The starting design is an antibody Fv modelled against the molybdopterin synthase sulfur carrier subunit. All structures and outcomes here are model predictions, untested by experiment.

Target sequence: MQINVIFFGVLSDVVGKNMLTIQDTDNMTDLKRKLITNYPDLIDYTYRMAVNQQMVEDNHRLFDNDIVAIMPPFAGG

Starting design: VH: EVQLVQSGAEVKKPGSSVKVSCKASGYDFTKHFMHWVRQAPGQSLEWIGYIVAKNSLTDYNQKFKNRATLTVDNPTNTAYMELSSLRSEDTAFYYCVNNVNYVAYWGQGTLVTVSS VL: DIQLTQSPSTLSASVGDRVTITCRASESIDEYEYTIYTWFQQKPGKAPKLLMYATNYLQSGVPSRFSGSGSGTEFTLTISSLQPDDFATYYCQQISQDGSSFGQGTKVEVK

The predicted pose of the binder on its target:
């Protein structure tokens, strides 16, 4: 199972890349754990996560080739 | 309660600069982003950019990148937006805006009038 | 940069009407691989008020007659039964990796 992660705005600078692929994960909780493990500087920022253009909760189920956006909290949301 | 209180209205001549302040309270300023948005009278909203209070990293709308400067003063929980080389089309209400716990909070707006 | 076009620009309606406002990106989607859409309401002399974000996530305190839908480059805001408080100007906003922009607005006015 492959998940595509993209980073918005200054968060791409924090991570050092615009996107990456995460293997073998099927929920947001595990994805967050893998991201923090590999990119610990993310813990210092408030950010939002969306799956396929919709905001999601921590236990949201992920499916193969889902797109997860990691973004700053924008004025609208 | 979250509050954003902006500096007062300004009247400026073309070619000058303006610096609008936004004092924040009621939340952890250093953990959040501050956006700046403007609206010319009777016109749509324009996103200027944002600043990360923790480390002053910025992201700008390309339209403003060469003229806008966003800064923060963390000890005073204050954000600033400076716009240089003012023109008459820069006449607008300027708003600071944040998002705290999924709620958008807007400053009261600062009218900047640029007239020759 | 993504420009957003709202339609209609002005809409005359009566209390009880179903109102639909559309927001569409005007540029090629290939430059913008992933976009989040947000909706605001604004009344004269006031700052905009957030209604919906991330397409269909209704902001706390917003009446359930407001709903959002869409995908890709086209998104809609629907008011199922227009109320007197809903006469206002509505703006869409896009959030992408390249920043953010707003639509030109849709004024909903009494018929």

Numbering runs sequentially along each chain. Binder residues carry the prefix VH or VL, and all others belong to the target.

The target's C-terminal tail, P72 to G77, lies between the two variable domains. On one side, VH F33 and VH Y50 cover the helix residue V10, while VH N99 and VH Y102 meet the strand residue R48. On the other, the VL loops rest on the strand residues I6, F8, I67 and M71 and hydrogen bond to the Q53 loop. Each candidate is built on, and compared with, the best design so far, called the parent sequence.

## Candidate 1: VL Y34E and VL I36F

Per the model, VL Y34E together with VL I36F probably impairs recognition of the target. In the parent sequence, VL Y34 covers I6, F8, I67 and A69 and hydrogen bonds to the backbone of N52 and Q53, while VL I36 lies against Q53 and M71. The candidate cannot be placed reliably, so its contacts are unknown. A charge on this hydrophobic patch or a bulky ring beside M71 could each be responsible. Neither swap is kept.

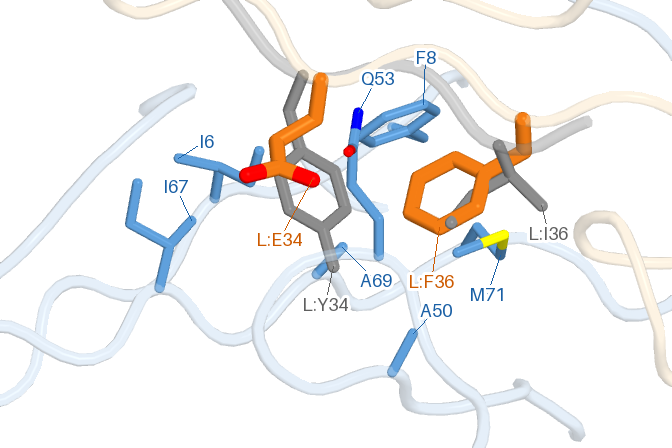
VL Y34E and VL I36F near target I6, F8, Q53, I67 and M71, with old side chains gray, new ones orange and target residues blue. Dashes in these pictures mark polar contacts in a single prediction; the text counts only contacts that most of the models share.

## Candidate 2: VH Y50I

The VH Y50I variant is predicted to keep its affinity. The tyrosine in CDR-H2 touches V10, P72 and F74 and hydrogen bonds to the V10 backbone. Isoleucine retains only the packing on V10 and P72. Nearby, VH F33 gains L11 and Y45, and VH V52 gains V10, which may offset this and the hydrogen bonds lost to T46 and R48. With no net benefit, the tyrosine stays.

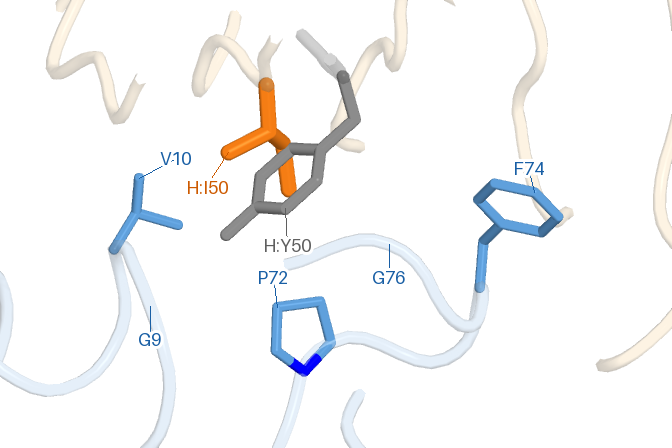
VH Y50I beside target V10, P72 and F74.

## Candidate 3: VH N99D

Predicted affinity for the VH N99D variant goes up. The asparagine in CDR-H3 hydrogen bonds to R48 and rests against P73. Aspartate has nearly the same shape and keeps the P73 contact, but its negative charge turns the link with R48 into a salt bridge. That pairing is the likely source of the gain, which comes with added CDR-H1 contact at T46 and some loss around A75 and G76. The candidate becomes the parent sequence.

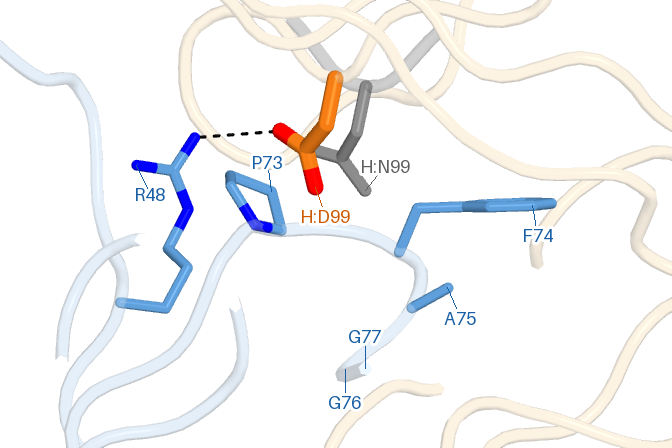
VH N99D with target R48 and the tail from P73 to G77.

## Candidate 4: VH Y50V and VL N56A

For VH Y50V combined with VL N56A, the computed verdict is detrimental. Valine touches only V10, giving up the tyrosine's contact with P72 and its backbone hydrogen bond. VL N56, in CDR-L2, only grazes Q54, and alanine makes no lasting contact. The hydrogen bond from VL T55 to the Q53 backbone also disappears. Since isoleucine is tolerated at VH 50, valine may simply be too short to span V10 and P72, although the VL swap could equally contribute. Both are dropped.

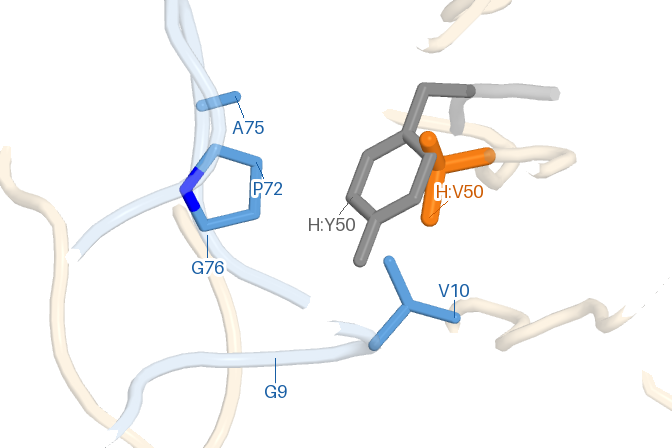
VH Y50V near target G9, V10 and P72.

## Candidate 5: VL Y34V and VL Y37L

With VL Y34V and VL Y37L, the binder is expected to engage the target more strongly than the parent sequence does. In this parent, VL Y34 touches just I6 and I67, and the smaller valine covers both. VL Y37 merely brushes Q53, and leucine has no stable contact. Across the interface, VH D99 gains packing and a backbone hydrogen bond at F74, while CDR-H1 loses contact with T46. Smaller CDR-L1 side chains may let the target settle differently, but the credit cannot be divided. Both swaps carry forward.

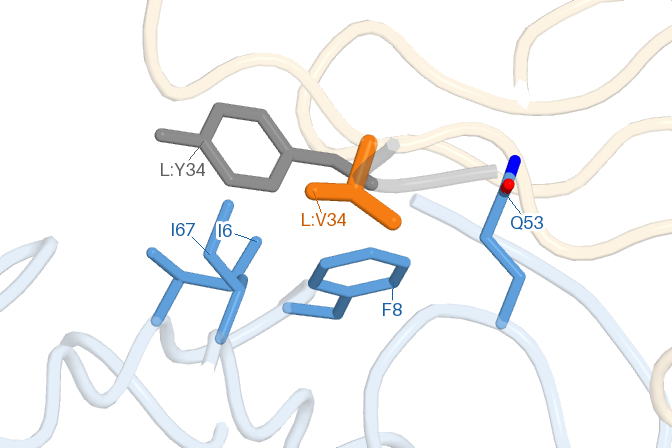
VL Y34V against target I6, F8, Q53 and I67.

## Candidate 6: VH K54N, VL I36V and VL Y53V

According to the model, VH K54N, VL I36V and VL Y53V together probably impair recognition severely. VH K54 forms a salt bridge with D44, which the neutral asparagine hardly reaches. VL I36 touches F8, Q53 and M71, but valine keeps only M71. The framework residue VL Y53 spans R48, M55 and M71, and valine keeps only M55. Hydrogen bonds from the backbones of VL T35 and VL G72 to Q53 vanish too. All three swaps remove contact, so any could contribute, and none is retained.

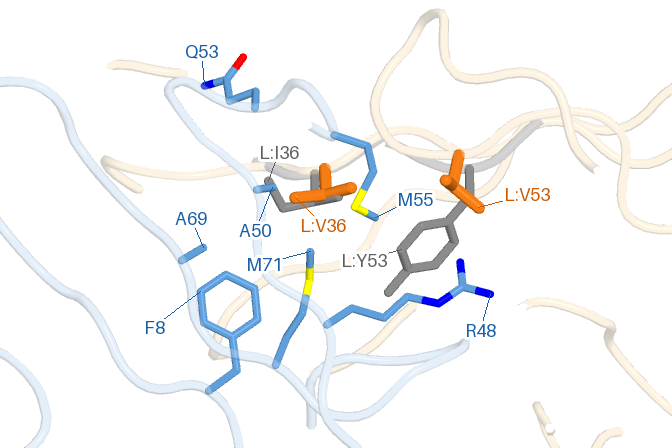
VL I36V and VL Y53V facing target F8, R48, Q53, M55 and M71.

## Candidate 7: VH H32E, VH N55D and VL I95T

The variant carrying VH H32E, VH N55D and VL I95T gains affinity in the model. VH H32 has no persistent contact, whereas glutamate hydrogen bonds to T46. Aspartate at VH 55 preserves the hydrogen bond to Y45 and adds packing against it. In CDR-L3, threonine keeps the isoleucine's contacts with F8 and A75, reaches G76 and hydrogen bonds to the A75 backbone.

Each new side chain thus finds a polar partner, which plausibly explains the gain, though no swap is tested alone. VH K31 also picks up I43 and D44. This candidate is the new parent sequence.

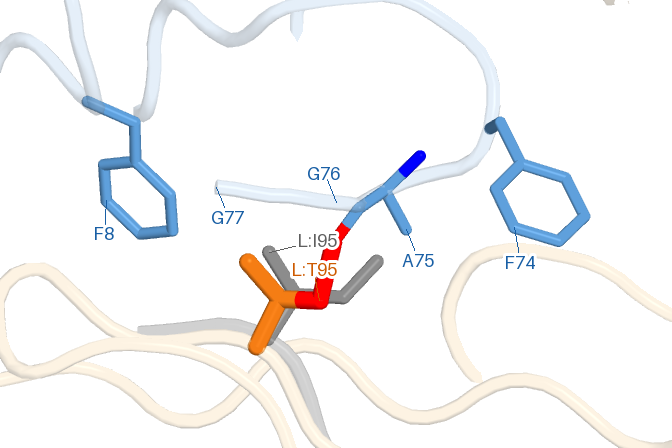
VL I95T near target F8, A75 and G76.

## Candidate 8: VH K54Y, VH D55V and VH Y102W

Predicted affinity for the VH K54Y, VH D55V and VH Y102W variant falls sharply. In the parent sequence, VH K54 lies against D44, VH D55 hydrogen bonds to Y45, and VH Y102 rests on R48 and M55. The swaps remove a charge beside D44, remove a hydrogen-bonding group and enlarge a ring. The model finds no dependable binding arrangement, so the cause cannot be traced, and the parent sequence stands.

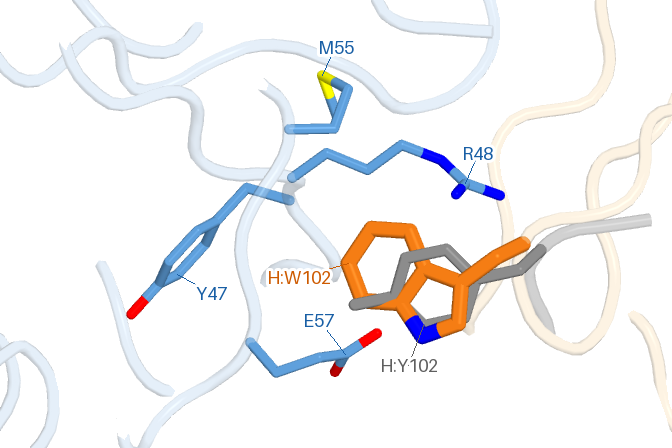
VH Y102W near target Y47, R48, M55 and E57.

## Candidate 9: VH Y50F, VH K54R and VL Y32F

For VH Y50F, VH K54R and VL Y32F together, the model's verdict is strongly detrimental. Beforehand, VH Y50 hydrogen bonds to the V10 backbone and touches V10, P72 and G77. VH K54 contacts D44, and VL Y32 contacts N4 and M19. Although each swap is chemically conservative, the resulting complex is too uncertain to inspect. Loss of the VH Y50 hydroxyl is an unconvincing explanation by itself, because isoleucine also lacks it and is tolerated in an earlier parent. All three swaps are discarded.

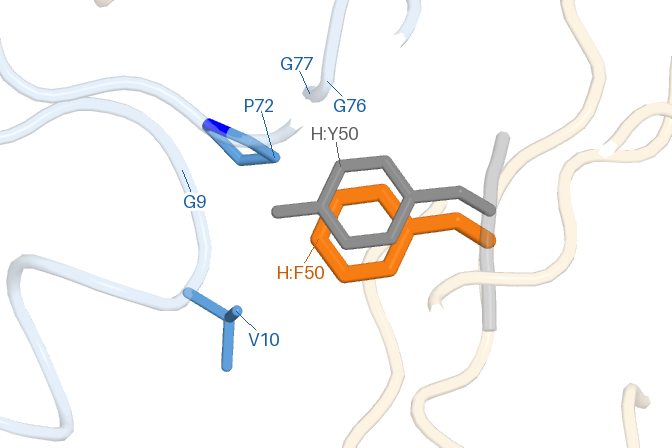
VH Y50F beside target V10, P72 and G77.

## Candidate 10: VL V34Y and VL T95I

With VL V34Y and VL T95I, which restore the starting residues, the binder is expected to engage the target far less strongly than the parent sequence does. Tyrosine loses the valine's contact with I6 but adds F8, N52 and A69, along with hydrogen bonds to the N52 and Q53 backbone. Isoleucine loses the threonine's contact with F8 and its hydrogen bond to A75. On the far side, VH K31 releases I43 and D44.

The larger side chains may displace the target, and the tyrosine's extra contacts do not rescue the pair. The result agrees with candidates 5 and 7 without separating the two positions. VL V34 and VL T95 remain.

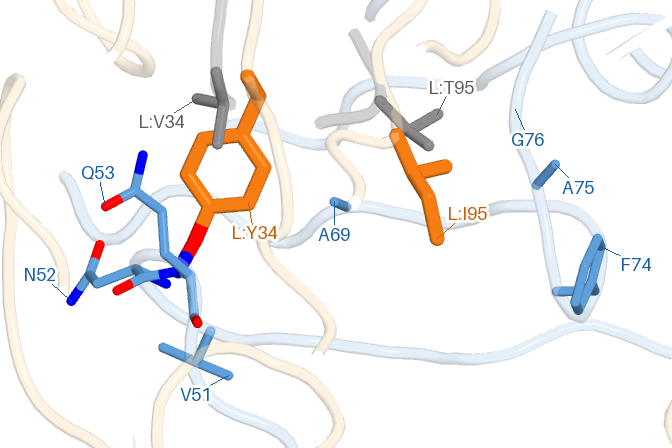
VL V34Y and VL T95I with target N52, Q53, A69, A75 and G76.

## Candidate 11: VH L57R

Per the model, VH L57R probably leaves recognition of the target intact. Leucine in CDR-H2 lies on V10 and Y45. Arginine's long side chain preserves both contacts and adds a hydrogen bond to Y45, while VH K31 exchanges I43 and D44 for T46. The added bond may only repay the cost of taking a charged group out of water. Leucine is retained.

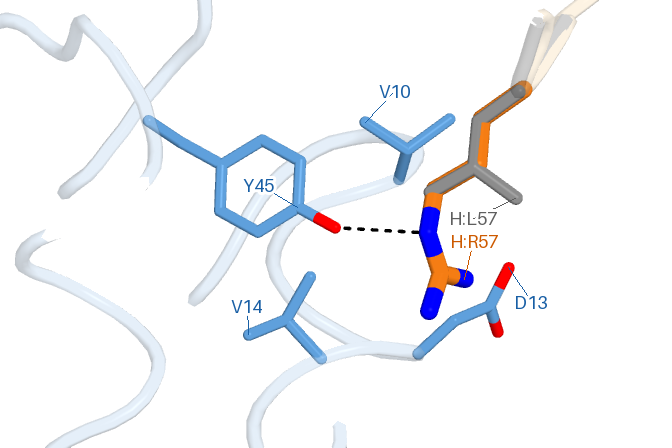
VH L57R near target V10, D13, V14 and Y45.

## Candidate 12: VL S100L

The VL S100L variant is predicted to gain affinity. Serine in CDR-L3 scarcely meets A75 and G76, whereas leucine packs against F74. The tail's other contacts shift: VH D99 moves its backbone hydrogen bond from F74 to G76, VH A104 trades F74 for A75, and VH W106 loses F74. A larger hydrophobic side chain probably gives the F74 ring a better seat between the domains. The swap joins the parent sequence.

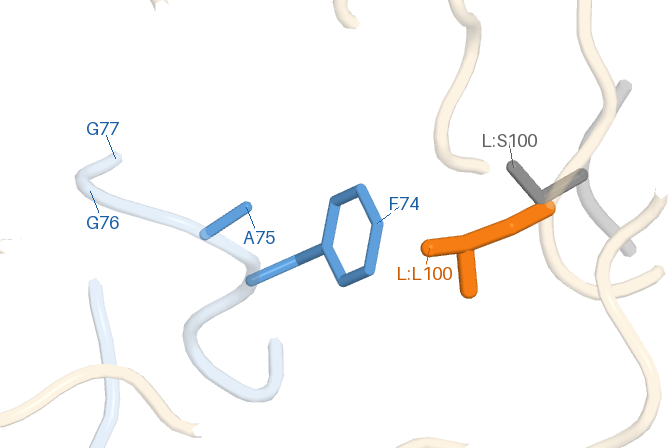
VL S100L beside the target tail from F74 to G77.

## Candidate 13: VH A53P

Predicted affinity for the VH A53P variant stays about the same. Neither alanine nor proline holds a contact with the target. CDR-H2 apparently accepts the more rigid residue without benefiting from it, and the swap is not adopted.

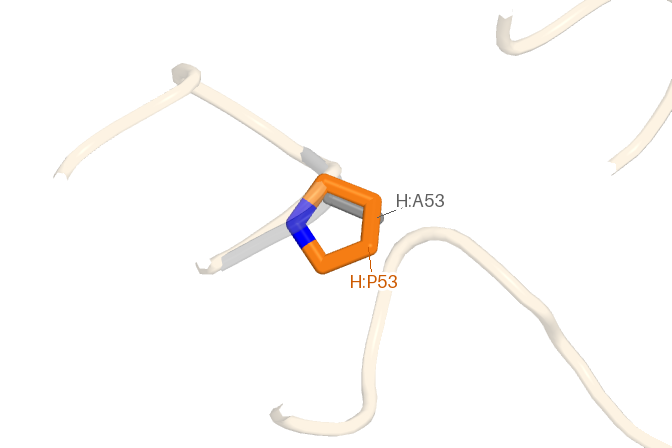
VH A53P, with no target residue close enough to be drawn.

## Candidate 14: VH T30L

For VH T30L, the computed verdict is detrimental. This CDR-H1 position makes no sustained contact with the target as either threonine or leucine, and the only change is a new contact between VL F75 and Q53. The contacts do not explain the loss. Threonine stays.

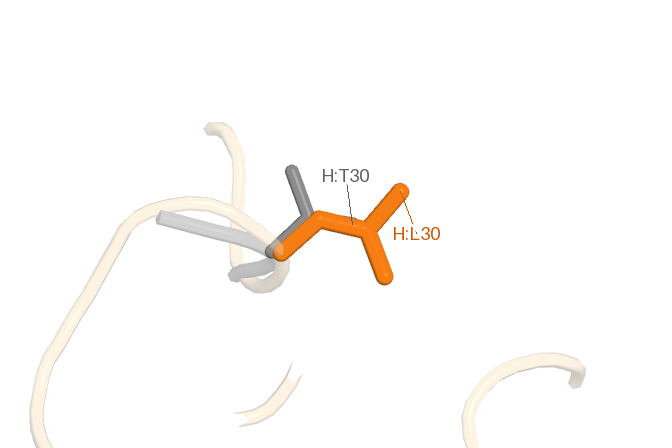
VH T30L, with no target residue near enough to be shown.

## Candidate 15: VH A104D

The VH A104D variant is expected to engage the target less strongly than the parent sequence does. Alanine in CDR-H3 rests against A75. Aspartate loses that contact, and VH D99 loses its hydrogen bond to the G76 backbone. Unlike the aspartate at VH 99, this one finds no positive partner on the target, so its charge probably suits the hydrophobic surroundings poorly. The swap is rejected.

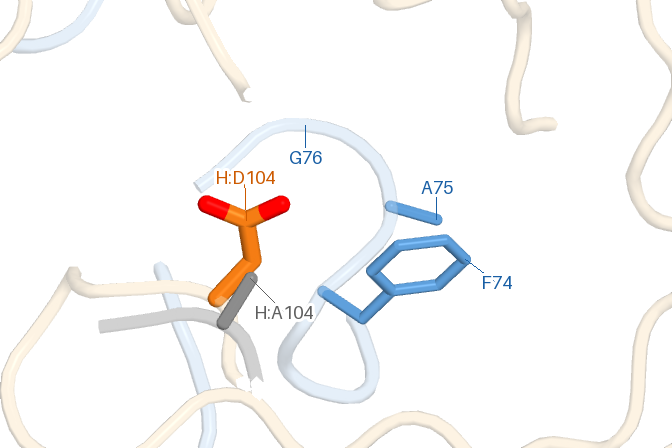
VH A104D near target F74, A75 and G76.

## The final design

The best design overall is candidate 12, which carries VH H32E, VH N55D, VH N99D, VL Y34V, VL Y37L, VL I95T and VL S100L. Its predicted binding is far better than that of the starting design, and its interface is modelled with confidence.

Final design: VH: EVQLVQSGAEVKKPGSSVKVSCKASGYDFTKEFMHWVRQAPGQSLEWIGYIVAKDSLTDYNQKFKNRATLTVDNPTNTAYMELSSLRSEDTAFYYCVNDVNYVAYWGQGTLVTVSS VL: DIQLTQSPSTLSASVGDRVTITCRASESIDEYEVTILTWFQQKPGKAPKLLMYATNYLQSGVPSRFSGSGSGTEFTLTISSLQPDDFATYYCQQTSQDGLSFGQGTKVEVK

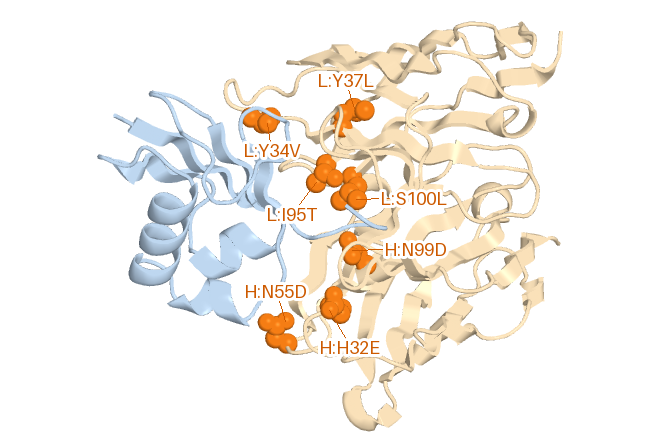
The whole final complex, with the target pale blue, the binder pale orange and side chains that differ from the start as orange spheres.

## What the target wants from a binder

The predictions favor a largely hydrophobic cradle for the target's tail. F74 is its centre, enclosed by VH H35, VH V37, VL F40, VL F102 and a leucine at VL 100, while a small, uncharged VH A104 meets A75. They also favor an aspartate at VH 99 to pair with R48. The two single swaps that improve predicted binding lie at VL 100 and VH 99, making these the best-supported choices.

Other preferences rest mostly on combined swaps. The face around F8, I67 and M71 appears to suit compact residues at VL 34 and VL 95, with VL I36 and VL Y53 retained and the hydrogen bonds to Q53 preserved. V10 and P72 accept tyrosine or isoleucine at VH 50. The D44 and Y45 edge suits lysine at VH 54 and aspartate at VH 55. Glutamate at VH 32 and threonine at VL 95 belong to a favorable set, although their hydrogen bonds do not persist in the final model.

The predictions argue against unpaired charge beside the tail, trimming several contacting side chains at once, and leucine at VH 30. They also show that neither an extra hydrogen bond nor a conservative set of swaps guarantees a better fit.